The surface in question belongs to eL20, a protein of the large ribosomal subunit, here from Nanoarchaeota. It brings together strand residues, mostly from the start of the chain, with helices and a short tail from the far end, and it mixes greasy side chains with charged ones. The binder is a nanobody of 115 residues.

Target sequence: MEVKIYRVTGRINKVKIVHASKRKEGVITKRKIIYNFSKEVLGLNEKEVKERILSLFGSVYKVKRNNISIQEIKEIKNEDVTDQKLRKFLEMLKNGQL

Starting nanobody: QVQLQESGGGLVQAGGSLRLSCAVSGITASTYNMYWYRQAPGKQRELVAIILPFGLKLYADSAKGRFTISRDNTKNTVYLQMDNLKPEDTAVYYCNARRRGESYWGQGTQVTVSS

This is the structural model for those sequences.
């Protein structure tokens, strides 16, 4: 079993409350906001990575799973990593600093 | 006493295959970052492959697609499978075990690839 680097991209739907008018108290307008996300994670396969991302957004950001849309899960090479913490970790490994 | 002993080197024709072994004693290899390096005459030692305790594998560009690092925890042994060998792969290959504050080297095994 081999751990790989994955890039997961997708969208999160959120509803925000926006006051519509200052002349009338209690007027509430709801607006749907879409947030794009990209996460780079270590994992065994796409299925495990998908579940990990869904659980992360559910537990940490309190976003229901049906408001999370995964658009792509792609295995990436070390040189394609853009997350700075992960890049530093990989560079330290290659330089024998760990 | 920690010992890393490489084996499996030798003379092979271009296009051939070899499997190197790094037999580890005195430590548990699966708890260390395990490296393969190589050094050709007159050149600096260069990284070939890494395997981490949790199984992440990393390869130098020269090794990608041709070499595979692996570990057998029951034998406390790390392997480097080398396929489609080229004359430029000729070098002494070294195993290295690394963890914070610790570094252990083997004595190396010669790989010679003839054209």
């Amino acid at each position: 079993m081999e751990v790989k680097i994955y890039r997961v991209t997708g969208r999160i739907n959120k509803v925000k409350i926006v006051h519509a008018s200052k002349r009338k108290e209690g007027v509430i307008t709801k607006r749907k906001i879409i947030y794009n996300f990209s996460k780079e994670v270590l994992g065994l396969n796409e299925k495990e990575v998908k579940e990990r991302i869904l659980s992360l957004f559910g537990s940490v950001y309190k976003v229901k799973r049906n408001n999370i849309s995964i658009q792509e899960i792609k295995e990436i090479k070390n040189e394609d990593v853009t997350d700075q913490k992960l890049r530093k970790f990989l560079e330290m490994l290659k330089n024998g600093q760990l | 006493q920690v010992q890393l002993q490489e084996s499996g080197g030798g003379l092979v024709q271009a296009g051939g295959s070899l499997r190197l072994s790094c037999a580890v004693s005195g430590i548990t290899a699966s708890t260390y970052n395990m490296y393969w390096y190589r050094q050709a005459p007159g050149k600096q030692r260069e990284l070939v492959a890494i395997i981490l305790p949790f199984g992440l594998k990393l390869y130098a560009d020269s090794a990608k697609g041709r070499f595979t690092i692996s570990r057998d925890n029951t034998k406390n042994t790390v392997y480097l499978q080398m396929d489609n060998l080229k004359p430029e792969d000729t070098a002494v290959y070294y195993c290295n075990a690394r963890r914070r504050g610790e570094s252990y080297w083997g004595q190396g095994t010669q790989v010679t690839v003839s054209s």

The structures and effects described here come from a structural model, so they are predictions that no experiment has checked. Residues are numbered sequentially along each chain, not by an antibody scheme. Every swap is in the nanobody, mostly in its three binding loops, CDR1 to CDR3. Each mutant is compared with the parent sequence, meaning the best design so far. At the outset that is the starting nanobody, which the model cannot place on the target with confidence.

## Three aromatics in CDR2

What do the large rings of G55Y/L56W/L58W do for CDR2? The mutant is predicted to bind worse. Aromatic side chains offer plenty of surface to bury, but they need somewhere to fit. Neither version settles on the target, so there are no reliable contacts to explain the difference.

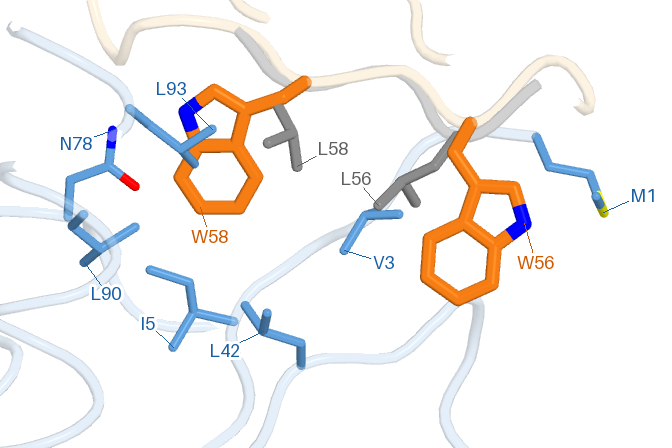
L56W and L58W near target Val3, Ile5, Leu42 and Leu93, with the old binder laid onto the new pose, old side chains in gray, new ones in orange and target residues in blue. Only one of the repeated predictions is pictured each time, with dashes for its possible hydrogen bonds; only those that persist from model to model count as bonds in the text.

## Trading tyrosine and isoleucine

How about Y35I/I50Y, which takes a tyrosine from CDR1 and puts one in CDR2? This exchange is computed to be unfavorable. The amino acid composition is the same, but the ring and its hydroxyl have moved. The pose remains uncertain, leaving the structural cause open.

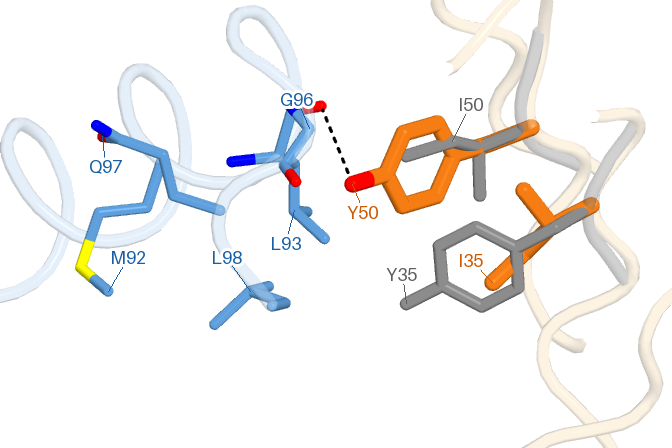
Y35I/I50Y near target Leu93, Gly96 and Leu98, with the old binder laid onto the new pose.

## Polar residues in CDR2

Does the model prefer the more polar loop of F54D/L56T? No, it rates this mutant less likely to bind. Two hydrophobic side chains give way to a charge and a hydroxyl, which are harder to bury, though without a dependable pose that explanation is only a guess.

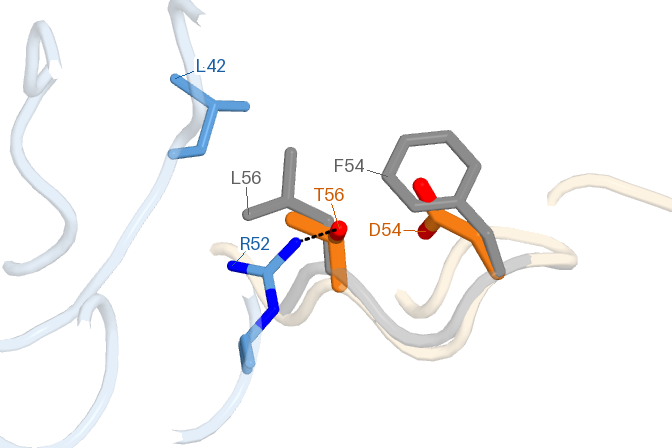
F54D/L56T near target Leu42 and Arg52, with the old binder laid onto the new pose.

## Valine and alanine

What happens when F54V/R99A trims one side chain in CDR2 and another in CDR3? The pair is predicted to boost binding greatly, and it becomes the parent sequence. The nanobody now has a defined pose, with its Val54 grazing target Val3 and Leu42 and its Ala99 brushing target Leu98.

Such light contacts hardly account for so large a gain. Removing bulk may let the neighboring residues settle in, but we cannot tell which swap matters more.

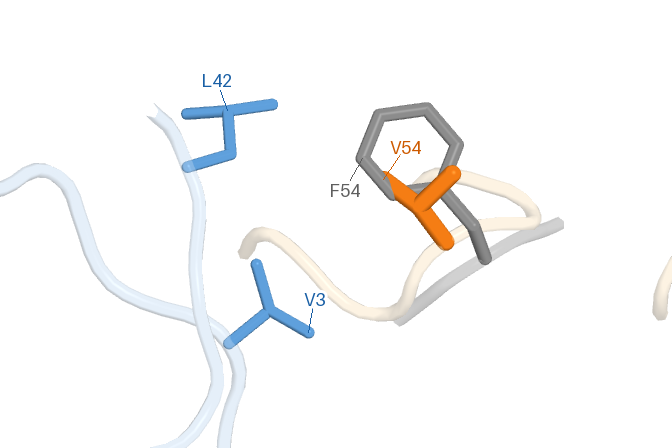
F54V beside target Val3 and Leu42.

## Two neighbors in CDR3

Does A99L/R100H make a difference in CDR3? Predicted binding is essentially unchanged, so the parent sequence stays. Both positions only skim target Leu98, before and after. They seem to lie at the rim, where a larger hydrophobic group or a lost charge can count for little.

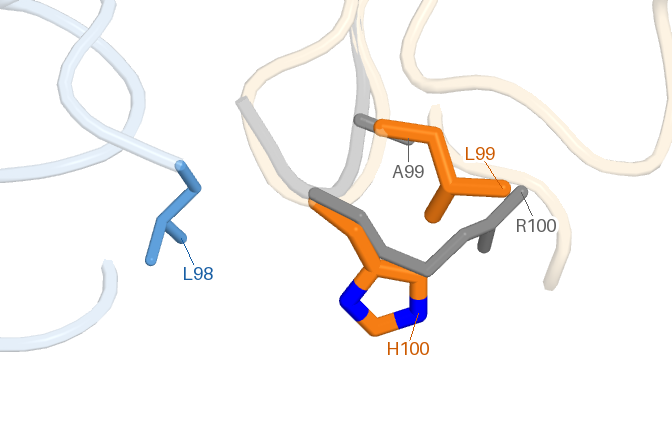
A99L/R100H beside target Leu98.

## Two close relatives

Can the nanobody take the conservative swaps N33Q/L56I, in CDR1 and CDR2? They are predicted to impair binding severely. In the parent sequence, Asn33 rests against target Leu93, while Leu56 nestles among target Val3, Lys4, Ile5 and Leu42. The mutant loses its defined pose.

Glutamine is one carbon longer than asparagine, and isoleucine branches closer to the backbone than leucine. Either change could upset a close fit.

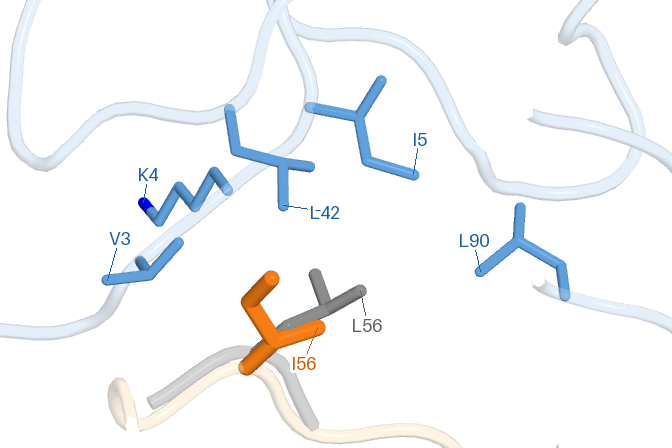
L56I with target Val3, Lys4, Ile5 and Leu42, the mutant laid onto the earlier pose.

## Phenylalanine and glycine

What comes of L56F/R100G, with a ring added in CDR2 and a side chain removed in CDR3? The mutant is more likely to bind, by the model, and both swaps are carried forward. Phe56 keeps target Val3, Ile5 and Leu42, gives up Lys4 and reaches Leu90, a sensible hydrophobic setting for a ring. Gly100 has no lasting contact, where arginine brushed target Leu98.

In CDR1, Asn33 leaves target Leu93, but it and Tyr35 both gain hydrogen bonds to the backbone of target Leu98. Tyr35 also settles against target Gly96. The benefit may therefore come partly from residues that were not swapped.

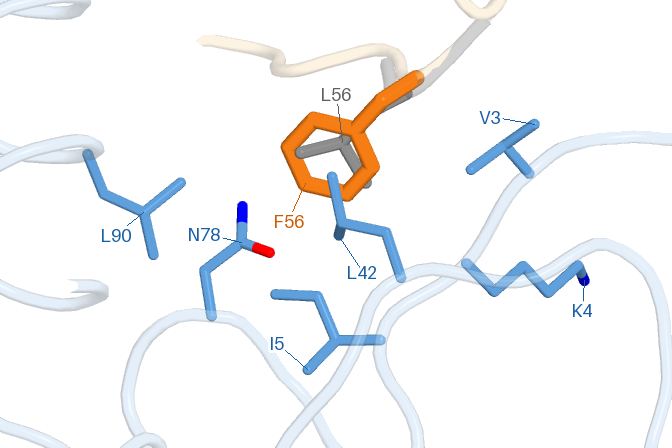
L56F among target Val3, Ile5, Leu42 and Leu90.

## Trimming CDR2

How does CDR2 fare with L52A/F56L, which shortens position 52 and restores leucine at 56? The model finds it about as likely to bind, and the parent sequence is kept. Ala52 still meets target Leu93 but no longer Phe89, and Leu56 holds only Ile5 and Leu42.

The two CDR1 hydrogen bonds to target Leu98 disappear, as does the contact of the nanobody's Leu47 with target Lys94. In return, its Asn33 regains target Leu93 and its Ile50 picks up Lys94. The gains and losses appear to cancel.

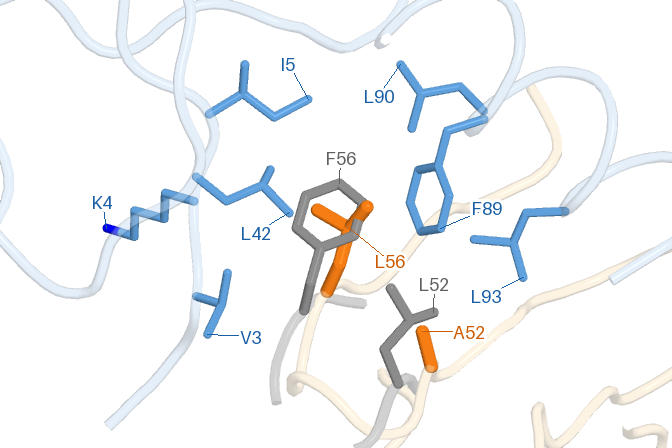
L52A/F56L with target Ile5, Leu42, Phe89 and Leu93.

## The same trim, plus arginine

What if the CDR2 proline changes too, giving L52A/P53R/F56L? This combination is predicted to improve binding and becomes the parent sequence. Since the other two swaps were neutral together, P53R makes the difference in this background.

Arg53 only grazes target Leu98, where proline had no steady contact, so its effect may be indirect, perhaps through a more flexible loop. Ala52 sits on target Leu93, and Leu56 covers Val3, Lys4, Ile5 and Leu42. This time the nanobody's Asn33 keeps its hydrogen bond to target Leu98, although its Tyr35 loses that bond and its Arg98 loses one to target Gly96.

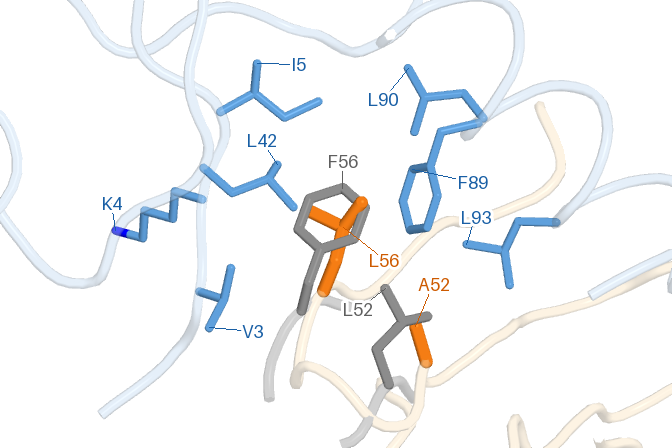
The L52A and F56L swaps of this mutant, with target Val3, Lys4, Ile5, Leu42 and Leu93.

## A pair of tyrosines

Is there a place for L56Y/G100Y, one tyrosine each in CDR2 and CDR3? The swaps are predicted to diminish binding. Tyr56 keeps all of leucine's partners and adds target Leu90. However, Gly100 had a backbone-to-backbone hydrogen bond with target Leu98, a residue that Tyr100 merely brushes.

The nanobody's Asn33 also loses its bond to that backbone, while its Ile50 and Leu58 let go of target Lys94 and Leu90, respectively. One added contact seems poor compensation.

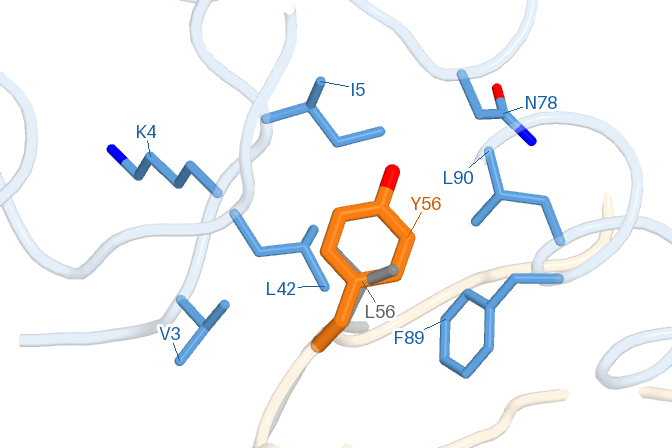
L56Y with target Val3, Ile5, Leu42 and Leu90.

## Positions 54 and 58

What is the effect of V54I/L58G in CDR2? The mutant is far less likely to bind, by the model. Ile54 presses on target Phe89, which valine only grazed. But Leu58 had lain against target Asn78, Leu90, Leu93 and Lys94, and glycine retains just a faint touch of Asn78. Leaving that largely greasy helical surface uncovered is the likelier cause.

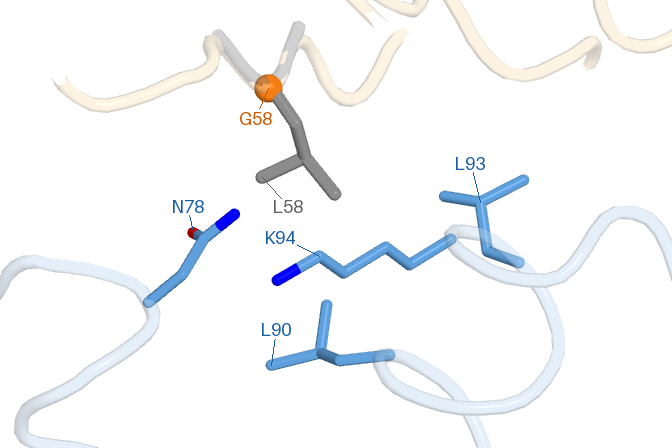
L58G facing target Asn78, Leu90, Leu93 and Lys94.

## Histidine and leucine

Where does L56H/R98L lead, with a polar ring in CDR2 and one charge fewer in CDR3? It is computed to be strongly unfavorable, and the model can no longer place the nanobody reliably. Histidine may suit target Val3, Ile5 and Leu42 less well than leucine does. The nanobody's Arg98, which leaned on target Gly96, is gone too, so either swap could be responsible.

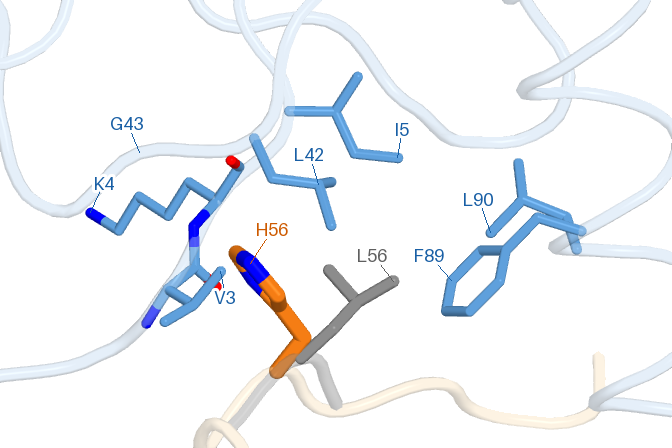
L56H near target Val3, Ile5 and Leu42, the mutant laid onto the earlier pose.

## More bulk at 54 and 55

How does CDR2 respond to the larger side chains of V54F/G55L? The mutant is predicted to bind worse. Phe54 rests on target Phe89. Leu55 meets target Met1 and forms a backbone hydrogen bond with Val3, which glycine scarcely reached.

Next door, though, Leu56 loses target Ile5 and Leu42, and Lys57 loses its salt bridge to target Glu2. The added bulk seems to buy new contacts by displacing more useful ones.

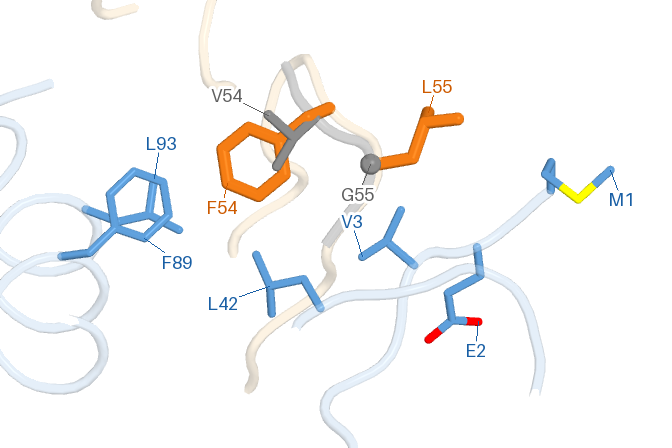
V54F/G55L with target Met1, Glu2, Val3 and Phe89.

## Serine and glutamine

What do the neutral polar residues of Y35S/R98Q bring to CDR1 and CDR3? They are predicted to diminish binding sharply. Tyr35 lay against target Leu93 and Gly96 and hydrogen bonded to the Leu93 backbone. Serine also has a hydroxyl, but is apparently too short to hold any contact. Gln98 still meets target Gly96 as arginine did, which points to the missing tyrosine without proving it.

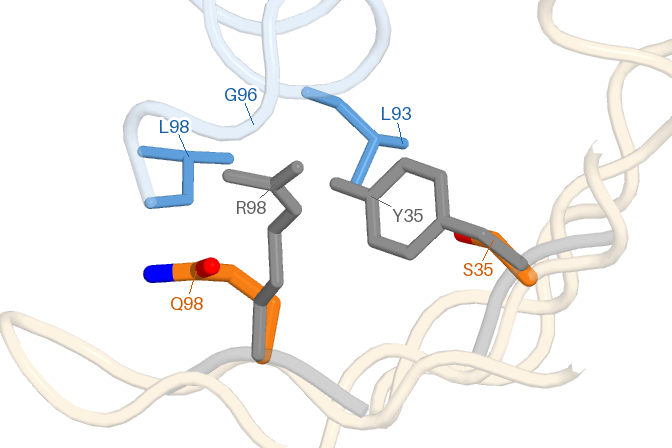
Y35S/R98Q with target Leu93, Gly96 and Leu98.

## Arginine, phenylalanine and lysine

What about I50R/L56F/R98K, two swaps in CDR2 and one in CDR3? This mutant is predicted to bind much worse, and its pose shifts. Arg50 keeps target Leu93 but loses Lys94, whose positive charge may repel it. Phe56 now lies on target Met1, Val3 and Leu44, away from Ile5 and Leu42.

The nanobody's Lys98, Tyr35 and Tyr37 find new backbone hydrogen bonds, but Asn33 loses both its contacts and Tyr35 loses its bond to target Leu93. Phe56 was acceptable earlier, so its partners or the altered loop around it are more suspect.

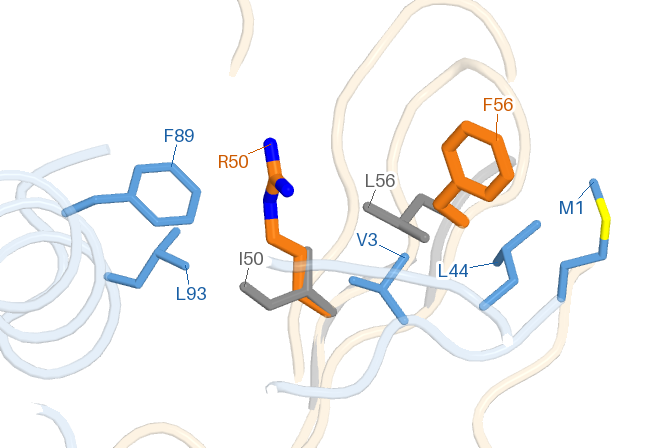
I50R and L56F with target Met1, Val3, Leu44 and Leu93, the old binder laid onto the new pose.

## Positions 52 and 55

Does CDR2 have room for A52V/G55Y? The pair is predicted to impair binding heavily, and no dependable pose remains. Ala52 had sat on target Leu93, with Gly55 just reaching Val3. Position 52 has already accommodated leucine, whereas every mutant that enlarges Gly55 has fared worse. That makes tyrosine the likelier problem, though valine's branching could contribute.

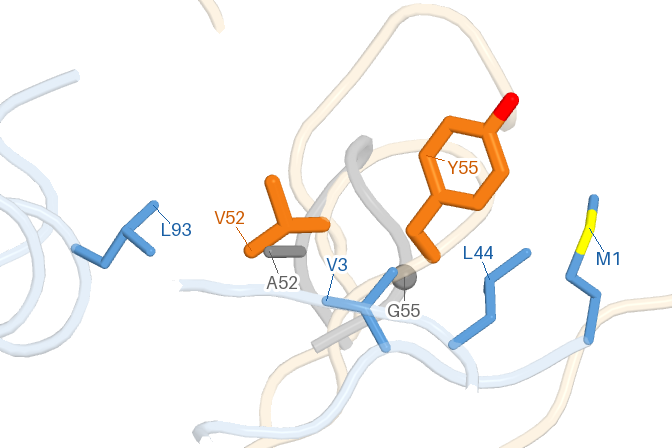
A52V/G55Y near target Met1, Val3, Leu44 and Leu93.

## Alanine and arginine

What follows from V54A/A99R, which shrinks a CDR2 residue and returns arginine to CDR3? The result is computed to be unfavorable. Ala54 still grazes target Val3 but falls short of Leu42 and Phe89, while Arg99 skims target Leu98 just as alanine did. The salt bridge from the nanobody's Lys57 to target Glu2 also breaks, hinting that valine helps position the loop.

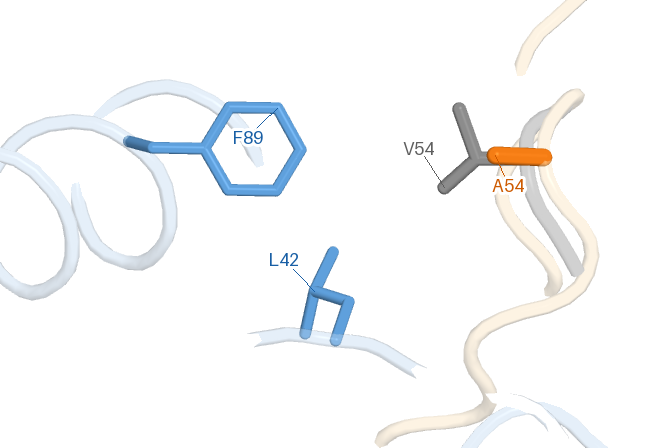
V54A beside target Leu42 and Phe89.

## Positions 33 and 57

How do N33V/K57Y, in CDR1 and CDR2, affect the interface? By the model, the mutant is much less likely to bind, and its pose becomes uncertain. Valine's side chain cannot replace the hydrogen bond from Asn33 to the target Leu98 backbone, and tyrosine lacks the charge that paired Lys57 with target Glu2. Either loss could matter.

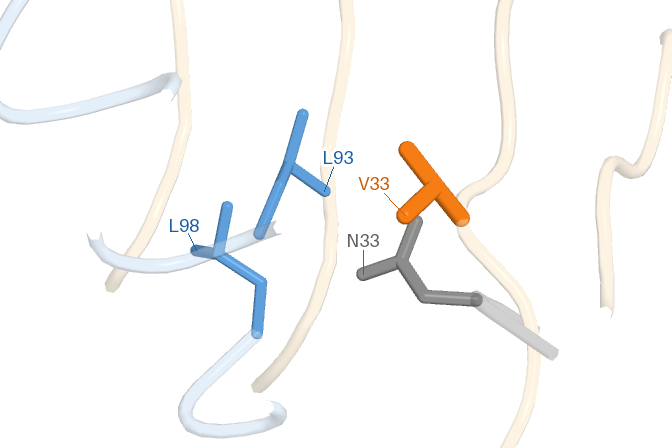
N33V near target Leu93 and Leu98.

## What this target wants

The best design overall carries L52A/P53R/F54V/R99A/R100G. It is predicted to bind far better than the starting nanobody, with an interface the model is confident about.

Final nanobody: QVQLQESGGGLVQAGGSLRLSCAVSGITASTYNMYWYRQAPGKQRELVAIIARVGLKLYADSAKGRFTISRDNTKNTVYLQMDNLKPEDTAVYYCNARAGGESYWGQGTQVTVSS

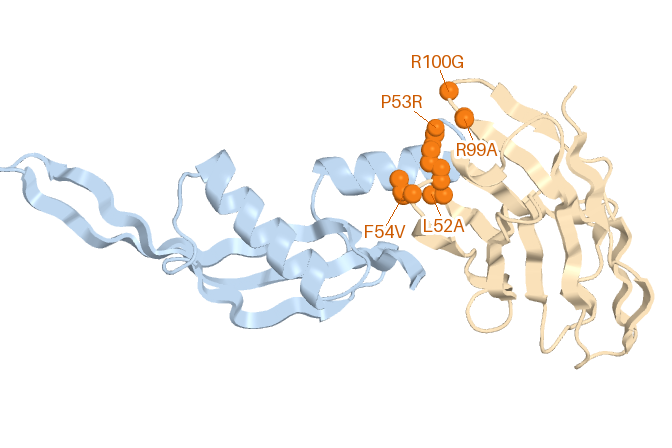
The final complex, with the target in pale blue, the nanobody in pale orange and side chains that differ from the start as orange spheres.

The predictions favor a hydrophobic CDR2 that spans two patches. Leu56 covers target Val3, Lys4, Ile5 and Leu42, and phenylalanine can also serve there. Ile50, Ala52 and Leu58 gather around target Leu93, with Leu58 extending to Asn78, Leu90 and Lys94. Within the loop, the model prefers arginine to proline at 53, along with a modest valine at 54 and glycine at 55.

Around this core, the predictions favor partners for the target's exposed backbone: Tyr35 for target Leu93, and Asn33 and Gly100 for target Leu98. The nanobody's Arg98 rests on target Gly96, while its Lys57 and framework Lys64 form salt bridges with target Glu2 and Glu79. Framework Asp61 sits near the like charge of Glu79, a possible liability that no mutant tests.

Most swaps came in groups, so individual blame is uncertain. Still, the predictions argue against bulk at 55, polar residues at 56, arginine at 50, stripping the side chain from 35 or 58, and replacing Asn33, Lys57 or Arg98.